# Fitting a nanobody to a *Buttiauxella* protein

The target is a putative inner membrane protein from *Buttiauxella noackiae*, or possibly one domain of it.

Target sequence: MRFQSDVKHAIKVIGNEIVKSQDSFLVIKKNGQSIDLIQDNQVAFLKKGMITLHRVDDGMLTNYIKAPAIIGLGHVCDSNLNHFIQCETECSMWVVDTKVMFDIFSEKDLWKNAFFIIRKYLYLFLT

Starting nanobody: EVQLVESGGGLVQAGGSLRLSCVASGITISNGATAWYRQPPGNERDWVATITKVGTIYADSVKGRFTVSRDNAKNTLYLQMNSLEPEDTATYYCWDRPNGIWGQGTLVTVSS

The two are predicted to dock like this:
């Protein structure tokens, strides 16, 4: 309960900062399209839709995430991310460069909130 | 007056190239993200490319063919479109994130 409440709050706060950023932009993806935040060094606030996580090695579906969510923070912890992301529905998201996101975390004292989101991603990868 | 004005659209054969311009007045486009979107006939507006202070990002459908750039001295955003395909047919809009404004659009038609 408390962990999920902290994650939900972190998503709200960080999502608001992404939408407010003058360096963010809106992307709409169709069902079945992939999201490659690793290659583009991007963090996204998923406002609408559902995505699936797949292992790179075998394509196995490992999890799914419904909006609202922050995605792309996984490469903070591991430069060799083992999953790729696909849209299961039409998805709308606000996107910002990772370097800009880190500056926001430092300026607004949000690294604690970011940690809750990163920790949630680690749990998803245990399966 | 604050506005973005696109130009450079037109009719081009598949495989051809066009360069779009978006001239800003009343605002400075170097302050944040500026982007190109496109609206194909009968479809919703799709994201194409963004330029920020830290780099450029492209939709998968245009990577390697399109290049976004920004000339801060001329207050102008550009989209160089190479290897054009019929699926690139759309009205192209520029968008300025800090001020939340759109241009009027410029039509690009790619014939087979």
């Amino acid at each position: 309960m408390r962990f999920q409440s902290d994650v939900k709050h972190a998503i709200k706060v960080i999502g608001n900062e992404i939408v407010k950023s003058q360096d963010s932009f809106l992307v709409i993806k169709k069902n079945g399209q992939s999201i490659d935040l690793i290659q583009d060094n991007q963090v996204a606030f998923l406002k609408k839709g559902m995505i699936t996580l797949h292992r790179v090695d075998d394509g196995m579906l490992t999890n799914y995430i419904k909006a609202p969510a922050i995605i792309g923070l996984g490469h903070v912890c591991d430069s060799n991310l083992n999953h790729f992301i696909q849209c299961e529905t039409e998805c709308s998201m606000w996107v910002v460069d990772t370097k800009v996101m880190f500056d926001i975390f430092s300026e607004k004292d949000l690294w604690k909130n970011a940690f809750f989101i990163i920790r949630k991603y680690l749990y998803l990868f245990l399966t | 007056e604050v506005q973005l004005v696109e130009s450079g659209g037109g009719l081009v054969q598949a495989g051809g190239s066009l360069r779009l311009s978006c001239v800003a007045s009343g605002i400075t486009i170097s302050n944040g993200a500026t982007a190109w979107y496109r609206q194909p006939p009968g479809n919703e507006r799709d994201w194409v490319a963004t330029i920020t202070k830290v780099g450029t990002i492209y939709a998968d459908s245009v990577k390697g063919r399109f290049t976004v750039s920004r000339d801060n001295a001329k207050n102008t955003l550009y989209l160089q479109m190479n290897s054009l395909e019929p699926e690139d047919t759309a009205t192209y809009y520029c968008w300025d994130r800090p001020n939340g404004i759109w241009g009027q659009g410029t039509l690009v038609t790619v014939s087979s």

The site centers on the target's Ser21–Ser24 loop and strand residues including Phe25, Trp94 and Asp97. Numbering runs sequentially along each chain, without an antibody scheme. All structures and binding outcomes here are computed, and none has been tested experimentally.

Each candidate mutates the working design, meaning the best nanobody so far.

## 1. Ala33→His

Next to the starting design, the Ala33→His variant is predicted to bind far worse. In CDR1, Ala33 hydrogen-bonds backbone to backbone with the target's Gln22 and rests against its Asp23. The variant has no reliable pose, perhaps because histidine crowds this close approach.

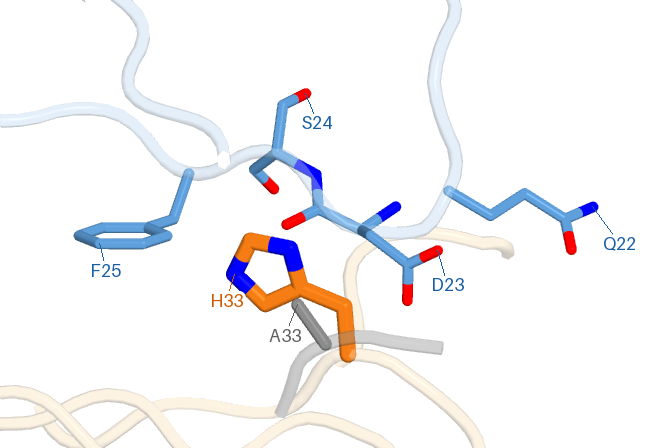
Ala33→His overlaid on the earlier pose, with the old side chain gray, the new one orange, and target residues Gln22 to Phe25 blue. These views use one predicted model apiece and draw its polar contacts as dashes; a bond that most other predictions lack is treated as absent in the text.

## 2. Thr52→Asn

Versus the starting design, the Thr52→Asn variant is probably the stronger binder. Thr52 in CDR2 only grazes the target's Asp23. Asparagine packs against that residue and hydrogen-bonds to its backbone and to the target's Asp97, plausibly because the amide reaches farther. The binder's Lys53 also settles against Asp23. This becomes the working design.

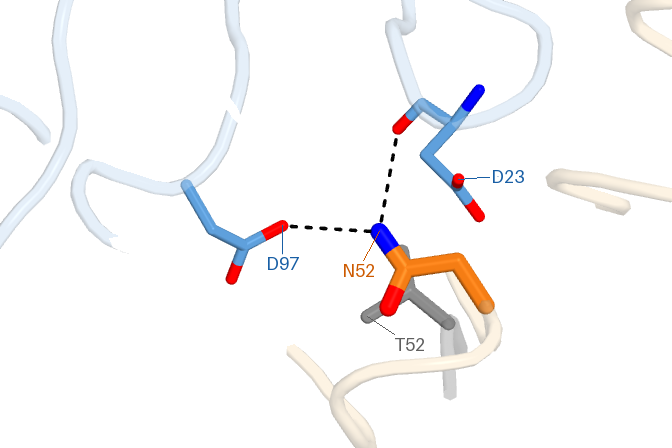
Thr52→Asn with target Asp23 and Asp97.

## 3. Gly32→Phe + Thr50→Asn

Given Gly32→Phe + Thr50→Asn, the model expects greatly diminished binding. Gly32 in CDR1 skims the target's Gln22 and Asp23, while Thr50 in CDR2 lies against its Phe25. No dependable complex emerges; either crowding or lost nonpolar packing could be responsible.

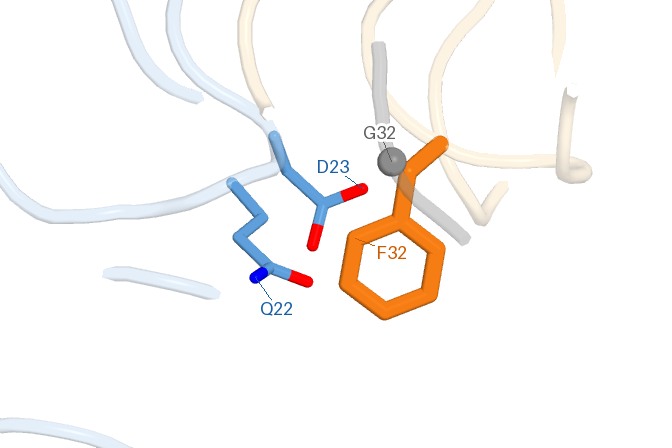
Gly32→Phe overlaid on the earlier pose, with target Gln22 and Asp23.

## 4. Val54→Ser + Pro98→Ile

Bearing Val54→Ser + Pro98→Ile, the binder is predicted to bind much less strongly. Val54 in CDR2 contacts the target's Asp97, and Pro98 in CDR3 its Gln22. The variant cannot be placed with confidence. Serine may offer too little surface, or losing proline may loosen CDR3.

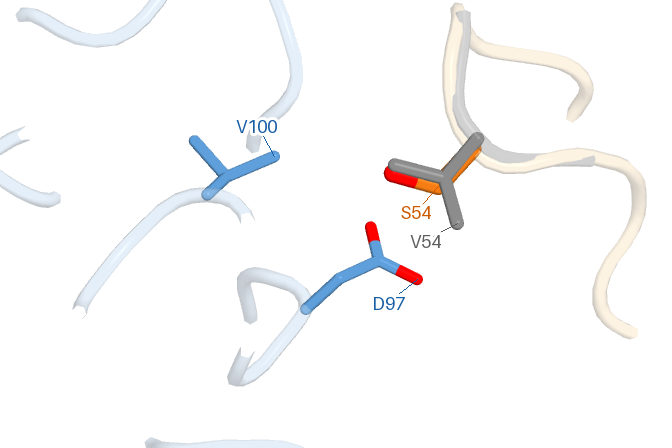
Val54→Ser overlaid on the earlier pose, with target Asp97 and Val100.

## 5. Asn52→Asp + Ile57→Tyr

For modeled binding, Asn52→Asp + Ile57→Tyr is highly detrimental. Ile57 in CDR2 normally meets the target's Phe25, but the variant's placement is uncertain. Aspartate cannot donate asparagine's side-chain hydrogen bonds and may repel the target's Asp23 and Asp97, although this pair isolates neither mutation.

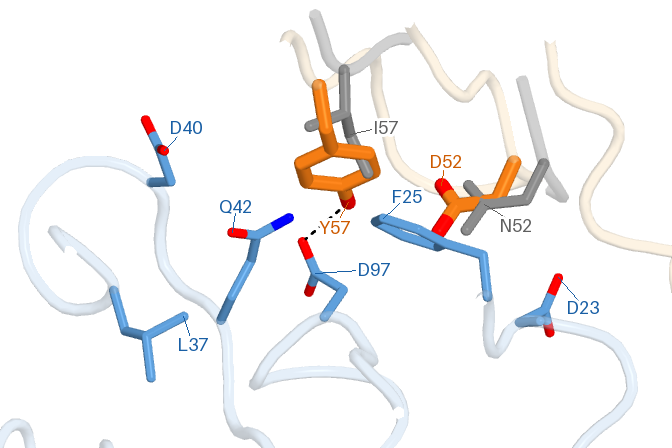
Asn52→Asp + Ile57→Tyr with target Asp23, Phe25 and Asp97.

## 6. Gly32→Tyr + Arg97→Leu

Next to the working design, Gly32→Tyr + Arg97→Leu gives far worse computed binding. Arg97 in CDR3 hydrogen-bonds to the target's Val19 backbone and Ser24, and lies along its Gln22 and Trp94. Leucine's side chain cannot hydrogen-bond, and tyrosine adds bulk near the target loop. Either might explain why no convincing pose remains.

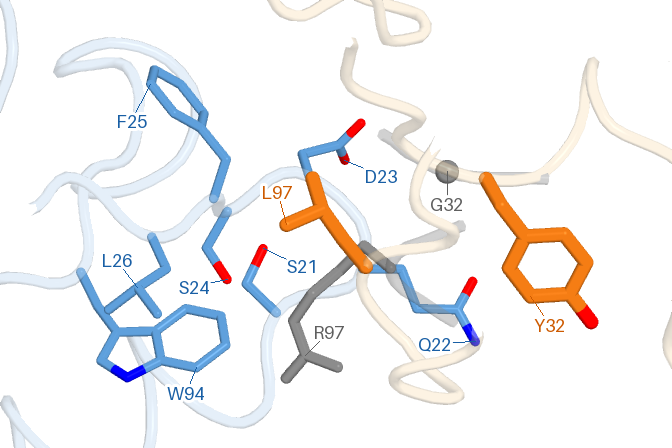
Gly32→Tyr + Arg97→Leu overlaid on the earlier pose, with target Gln22, Ser24 and Trp94.

## 7. Val54→Ile + Arg97→Leu

Versus the working design, Val54→Ile + Arg97→Leu is expected to make a much weaker binder. Again the pose is unresolved. The recurring leucine suggests that the lost hydrogen bonds matter, though a larger side chain against the target's Asp97 may contribute.

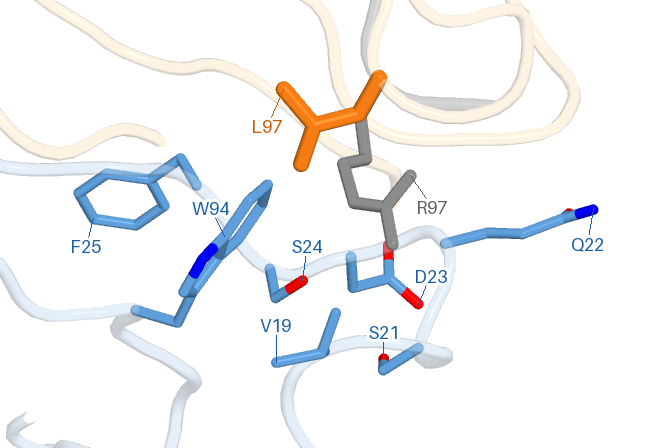
Arg97→Leu overlaid on the earlier pose, with target Val19, Ser24 and Trp94.

## 8. Ile57→Leu + Pro98→Leu

Given Ile57→Leu + Pro98→Leu, expected binding falls sharply. The original residues touch the target's Phe25 and Gln22, respectively, and the variant finds no trustworthy arrangement. Both positions stay nonpolar, so shape or loop stiffness may be what matters.

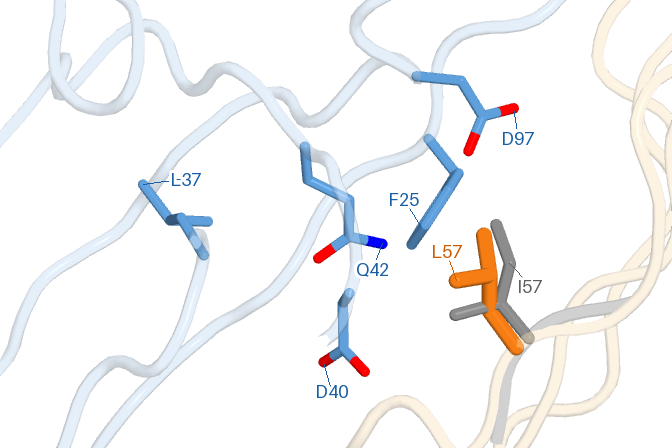
Ile57→Leu with target Phe25 and Gln42.

## 9. Lys53→Asn + Val54→His

Bearing Lys53→Asn + Val54→His, the binder is modeled to bind less strongly. Lys53 forms a salt bridge with the target's Asp23, which Asn53 hardly reaches, and the binder's Asn52 loses its packing there too. His54 contacts the target's Val100 instead of its Asp97. The lost charge pairing is a plausible cause, though histidine may share the cost.

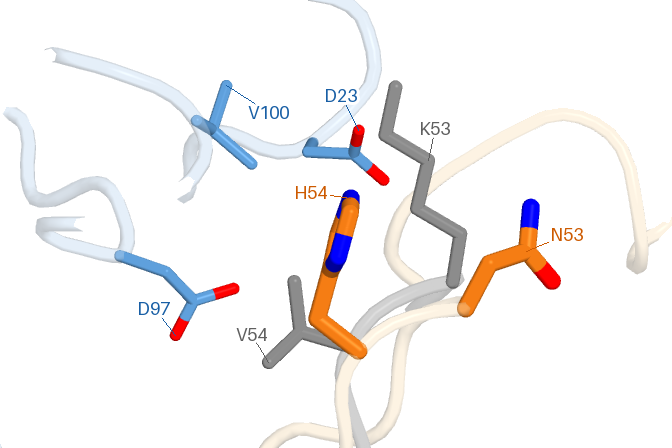
Lys53→Asn + Val54→His with target Asp23, Asp97 and Val100.

## 10. Ala33→Ser + Thr50→Arg

For predicted binding, Ala33→Ser + Thr50→Arg is severely detrimental. Ala33 sits close to the target's Gln22 and Asp23, and Thr50 against its Phe25. With no credible new pose, we can only infer that an extra hydroxyl or a long charged side chain fits poorly.

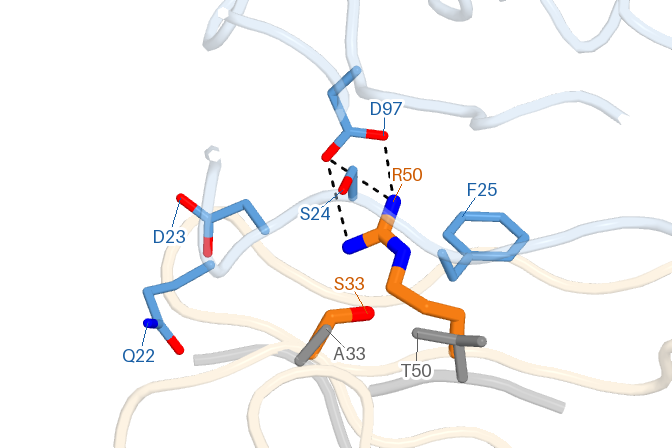
Ala33→Ser + Thr50→Arg with target Gln22, Asp23 and Phe25.

## 11. Trp95→Tyr

Next to the working design, the Trp95→Tyr variant binds far worse in the model. Trp95 in CDR3 spans the target's Phe25 and Trp94. This mutation alone leaves the pose in doubt, suggesting that a smaller aromatic ring cannot replace the broad indole.

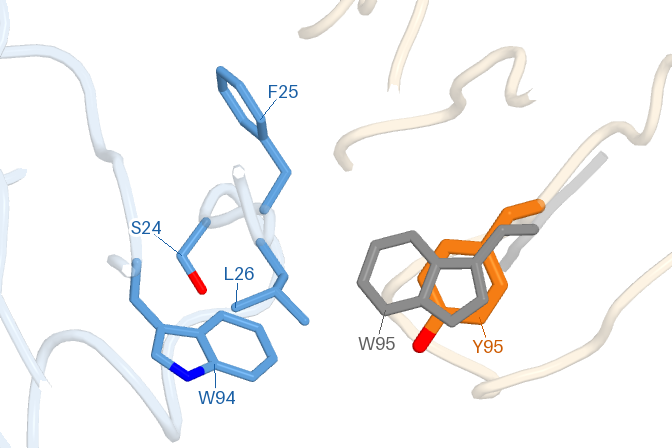
Trp95→Tyr with target Phe25 and Trp94.

## 12. Arg97→Glu

Versus the working design, the Arg97→Glu variant is predicted to be much the weaker binder. Arginine can donate a hydrogen bond to the target's Val19 backbone, whereas glutamate's carboxylate only accepts them. That mismatch, with the reversed charge, probably explains the lack of a clear binding mode.

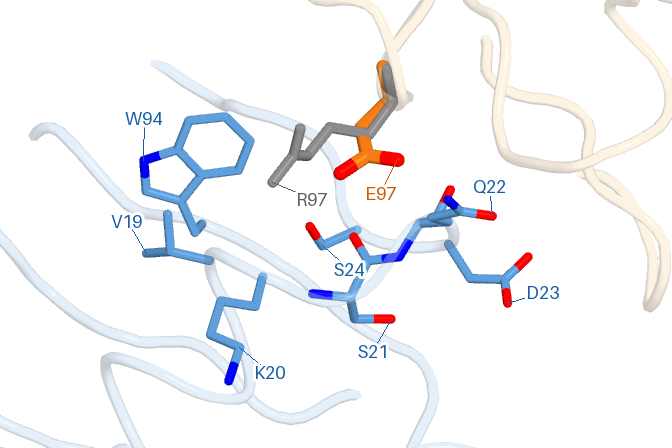
Arg97→Glu overlaid on the earlier pose, with target Val19, Ser24 and Trp94.

## 13. Asn31→Thr + Ile57→Tyr

Given Asn31→Thr + Ile57→Tyr, the model expects improved binding. Position 31 in CDR1 only brushes the target's Gln22, before and after. Tyr57 keeps contact with the target's Phe25, extends to its Asp40, Gln42 and Asp97, and hydrogen-bonds to Asp97.

A ring tipped with a hydroxyl suits this mixed aromatic and polar patch. Although not isolated, tyrosine is the likelier contributor, which also points to Asp52 as the trouble in candidate 5. Both new mutations carry forward.

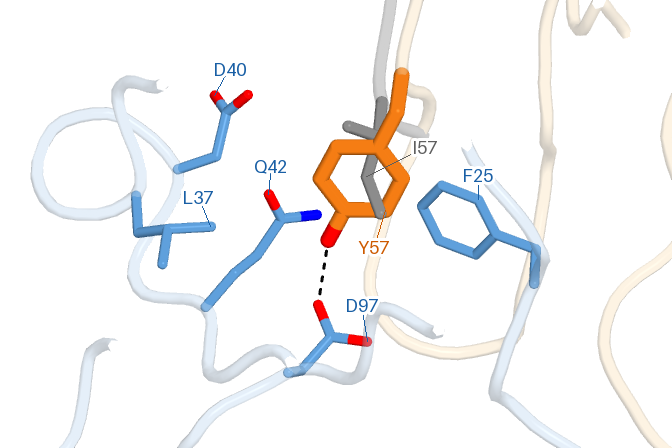
Ile57→Tyr with target Phe25, Asp40, Gln42 and Asp97.

## 14. Arg97→Lys + Gly100→Asn

Bearing Arg97→Lys + Gly100→Asn, the binder is predicted to bind more strongly. Arg97 at this stage hydrogen-bonds to the target's Ser24 and the backbone of its Val19 and Ser21. Lysine, also a positive donor, preserves these bonds but loses the packing against Ser24. Binder position 100 in CDR3 makes no lasting contact either way. The contacts do not explain the gain. Both mutations join the working design.

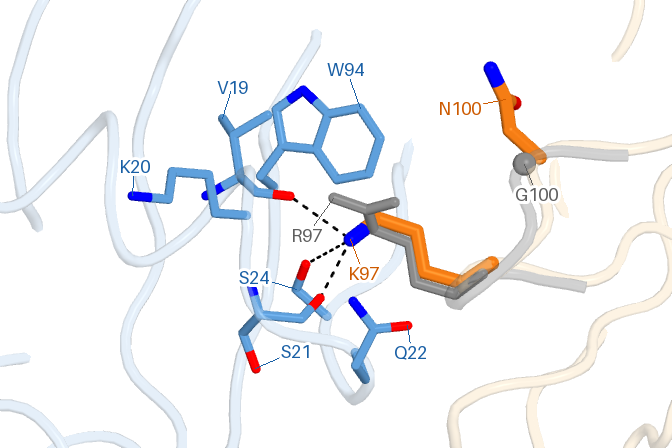
Arg97→Lys + Gly100→Asn with target Val19, Ser21 and Ser24.

## 15. Gly32→Arg + Val54→Ile

For computed binding, Gly32→Arg + Val54→Ile is strongly detrimental. Arg32 now presses against the target's Gln22, and Ile54 reaches its Val100 as well as Asp97. However, the binder's Asn52 loses packing against the target's Asp23, Lys53 loses a backbone hydrogen bond there, and Trp95 leaves the target's Phe25. Added bulk seems to buy local contacts by disturbing more valuable ones.

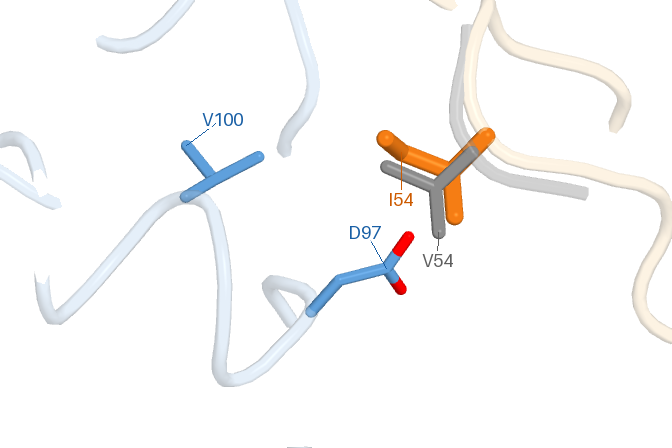
Val54→Ile with target Asp97 and Val100.

## 16. Val54→Thr + Tyr57→Leu

Versus the working design, Val54→Thr + Tyr57→Leu is expected to give a far weaker binder. Thr54 gains a hydrogen bond to the target's Asp97, but Leu57 retains only the target's Phe25 and Gln42. The binder's Asp60 also loses its salt bridge to the target's Lys29. The new bond apparently cannot make up for tyrosine's reach and hydroxyl.

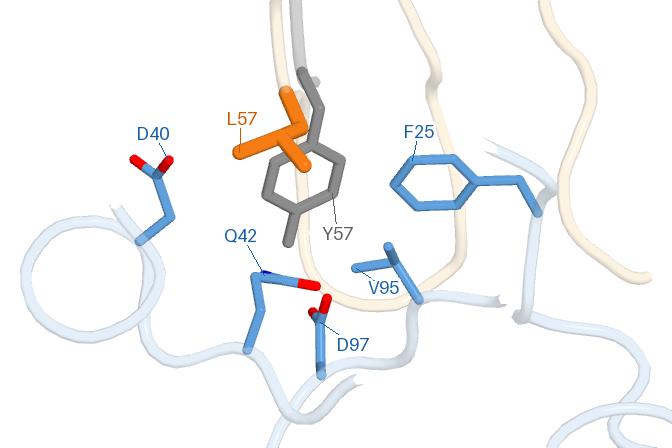
Tyr57→Leu with target Phe25, Asp40, Gln42 and Asp97.

## 17. Gly32→Pro + Lys97→Glu

Given Gly32→Pro + Lys97→Glu, the model expects drastically diminished binding. Glutamate removes the donor facing the target's Val19 and Ser21 backbone, and no well-defined complex results. Candidate 12 suggests that this could suffice, although proline may also distort CDR1.

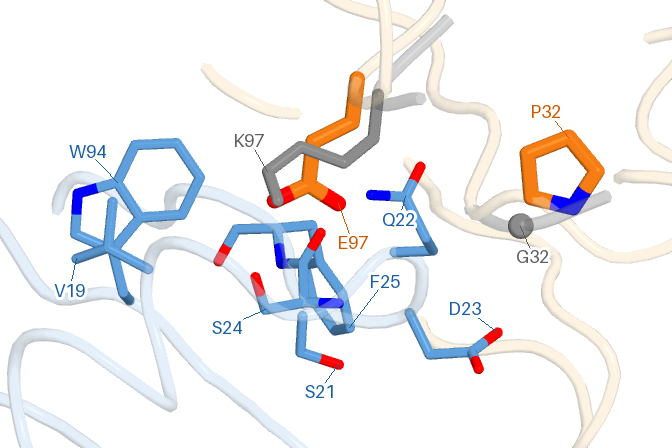
Gly32→Pro + Lys97→Glu overlaid on the earlier pose, with target Val19, Ser21 and Gln22.

## What this target asks of a binder

The best design is candidate 14, predicted to bind far better than the start. It carries Asn31→Thr + Thr52→Asn + Ile57→Tyr + Arg97→Lys + Gly100→Asn.

Final sequence: EVQLVESGGGLVQAGGSLRLSCVASGITISTGATAWYRQPPGNERDWVATINKVGTYYADSVKGRFTVSRDNAKNTLYLQMNSLEPEDTATYYCWDKPNNIWGQGTLVTVSS

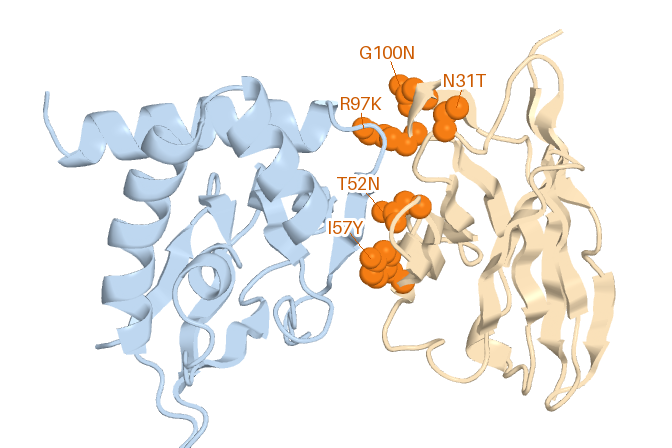
The final complex, with the target pale blue, the binder pale orange, and side chains that differ from the start as orange spheres.

In CDR2, the predictions favor partners for the target's acidic Asp23 and Asp97: a neutral amide at 52, a positive charge at 53 and tyrosine at 57. In CDR3, they favor tryptophan at 95 against the target's Phe25 and Trp94, and a positive hydrogen-bond donor at 97 facing its backbone.

The framework contributes modeled contacts whose importance is untested. Tyr37 hydrogen-bonds to the target's Leu26 backbone, Trp47 covers its Phe25 and Val27, and Asp46 and Asp60 pair with its Lys30 and Lys29.

The predictions also favor keeping the binder's compact Gly32, Ala33, Thr50, Val54 and Pro98, although only Ala33 is ever mutated alone. They most directly disfavor histidine at 33, tyrosine at 95 and glutamate at 97. Paired mutations further suggest avoiding bulk at 32, negative charge at 52, and leucine at 57 or 97.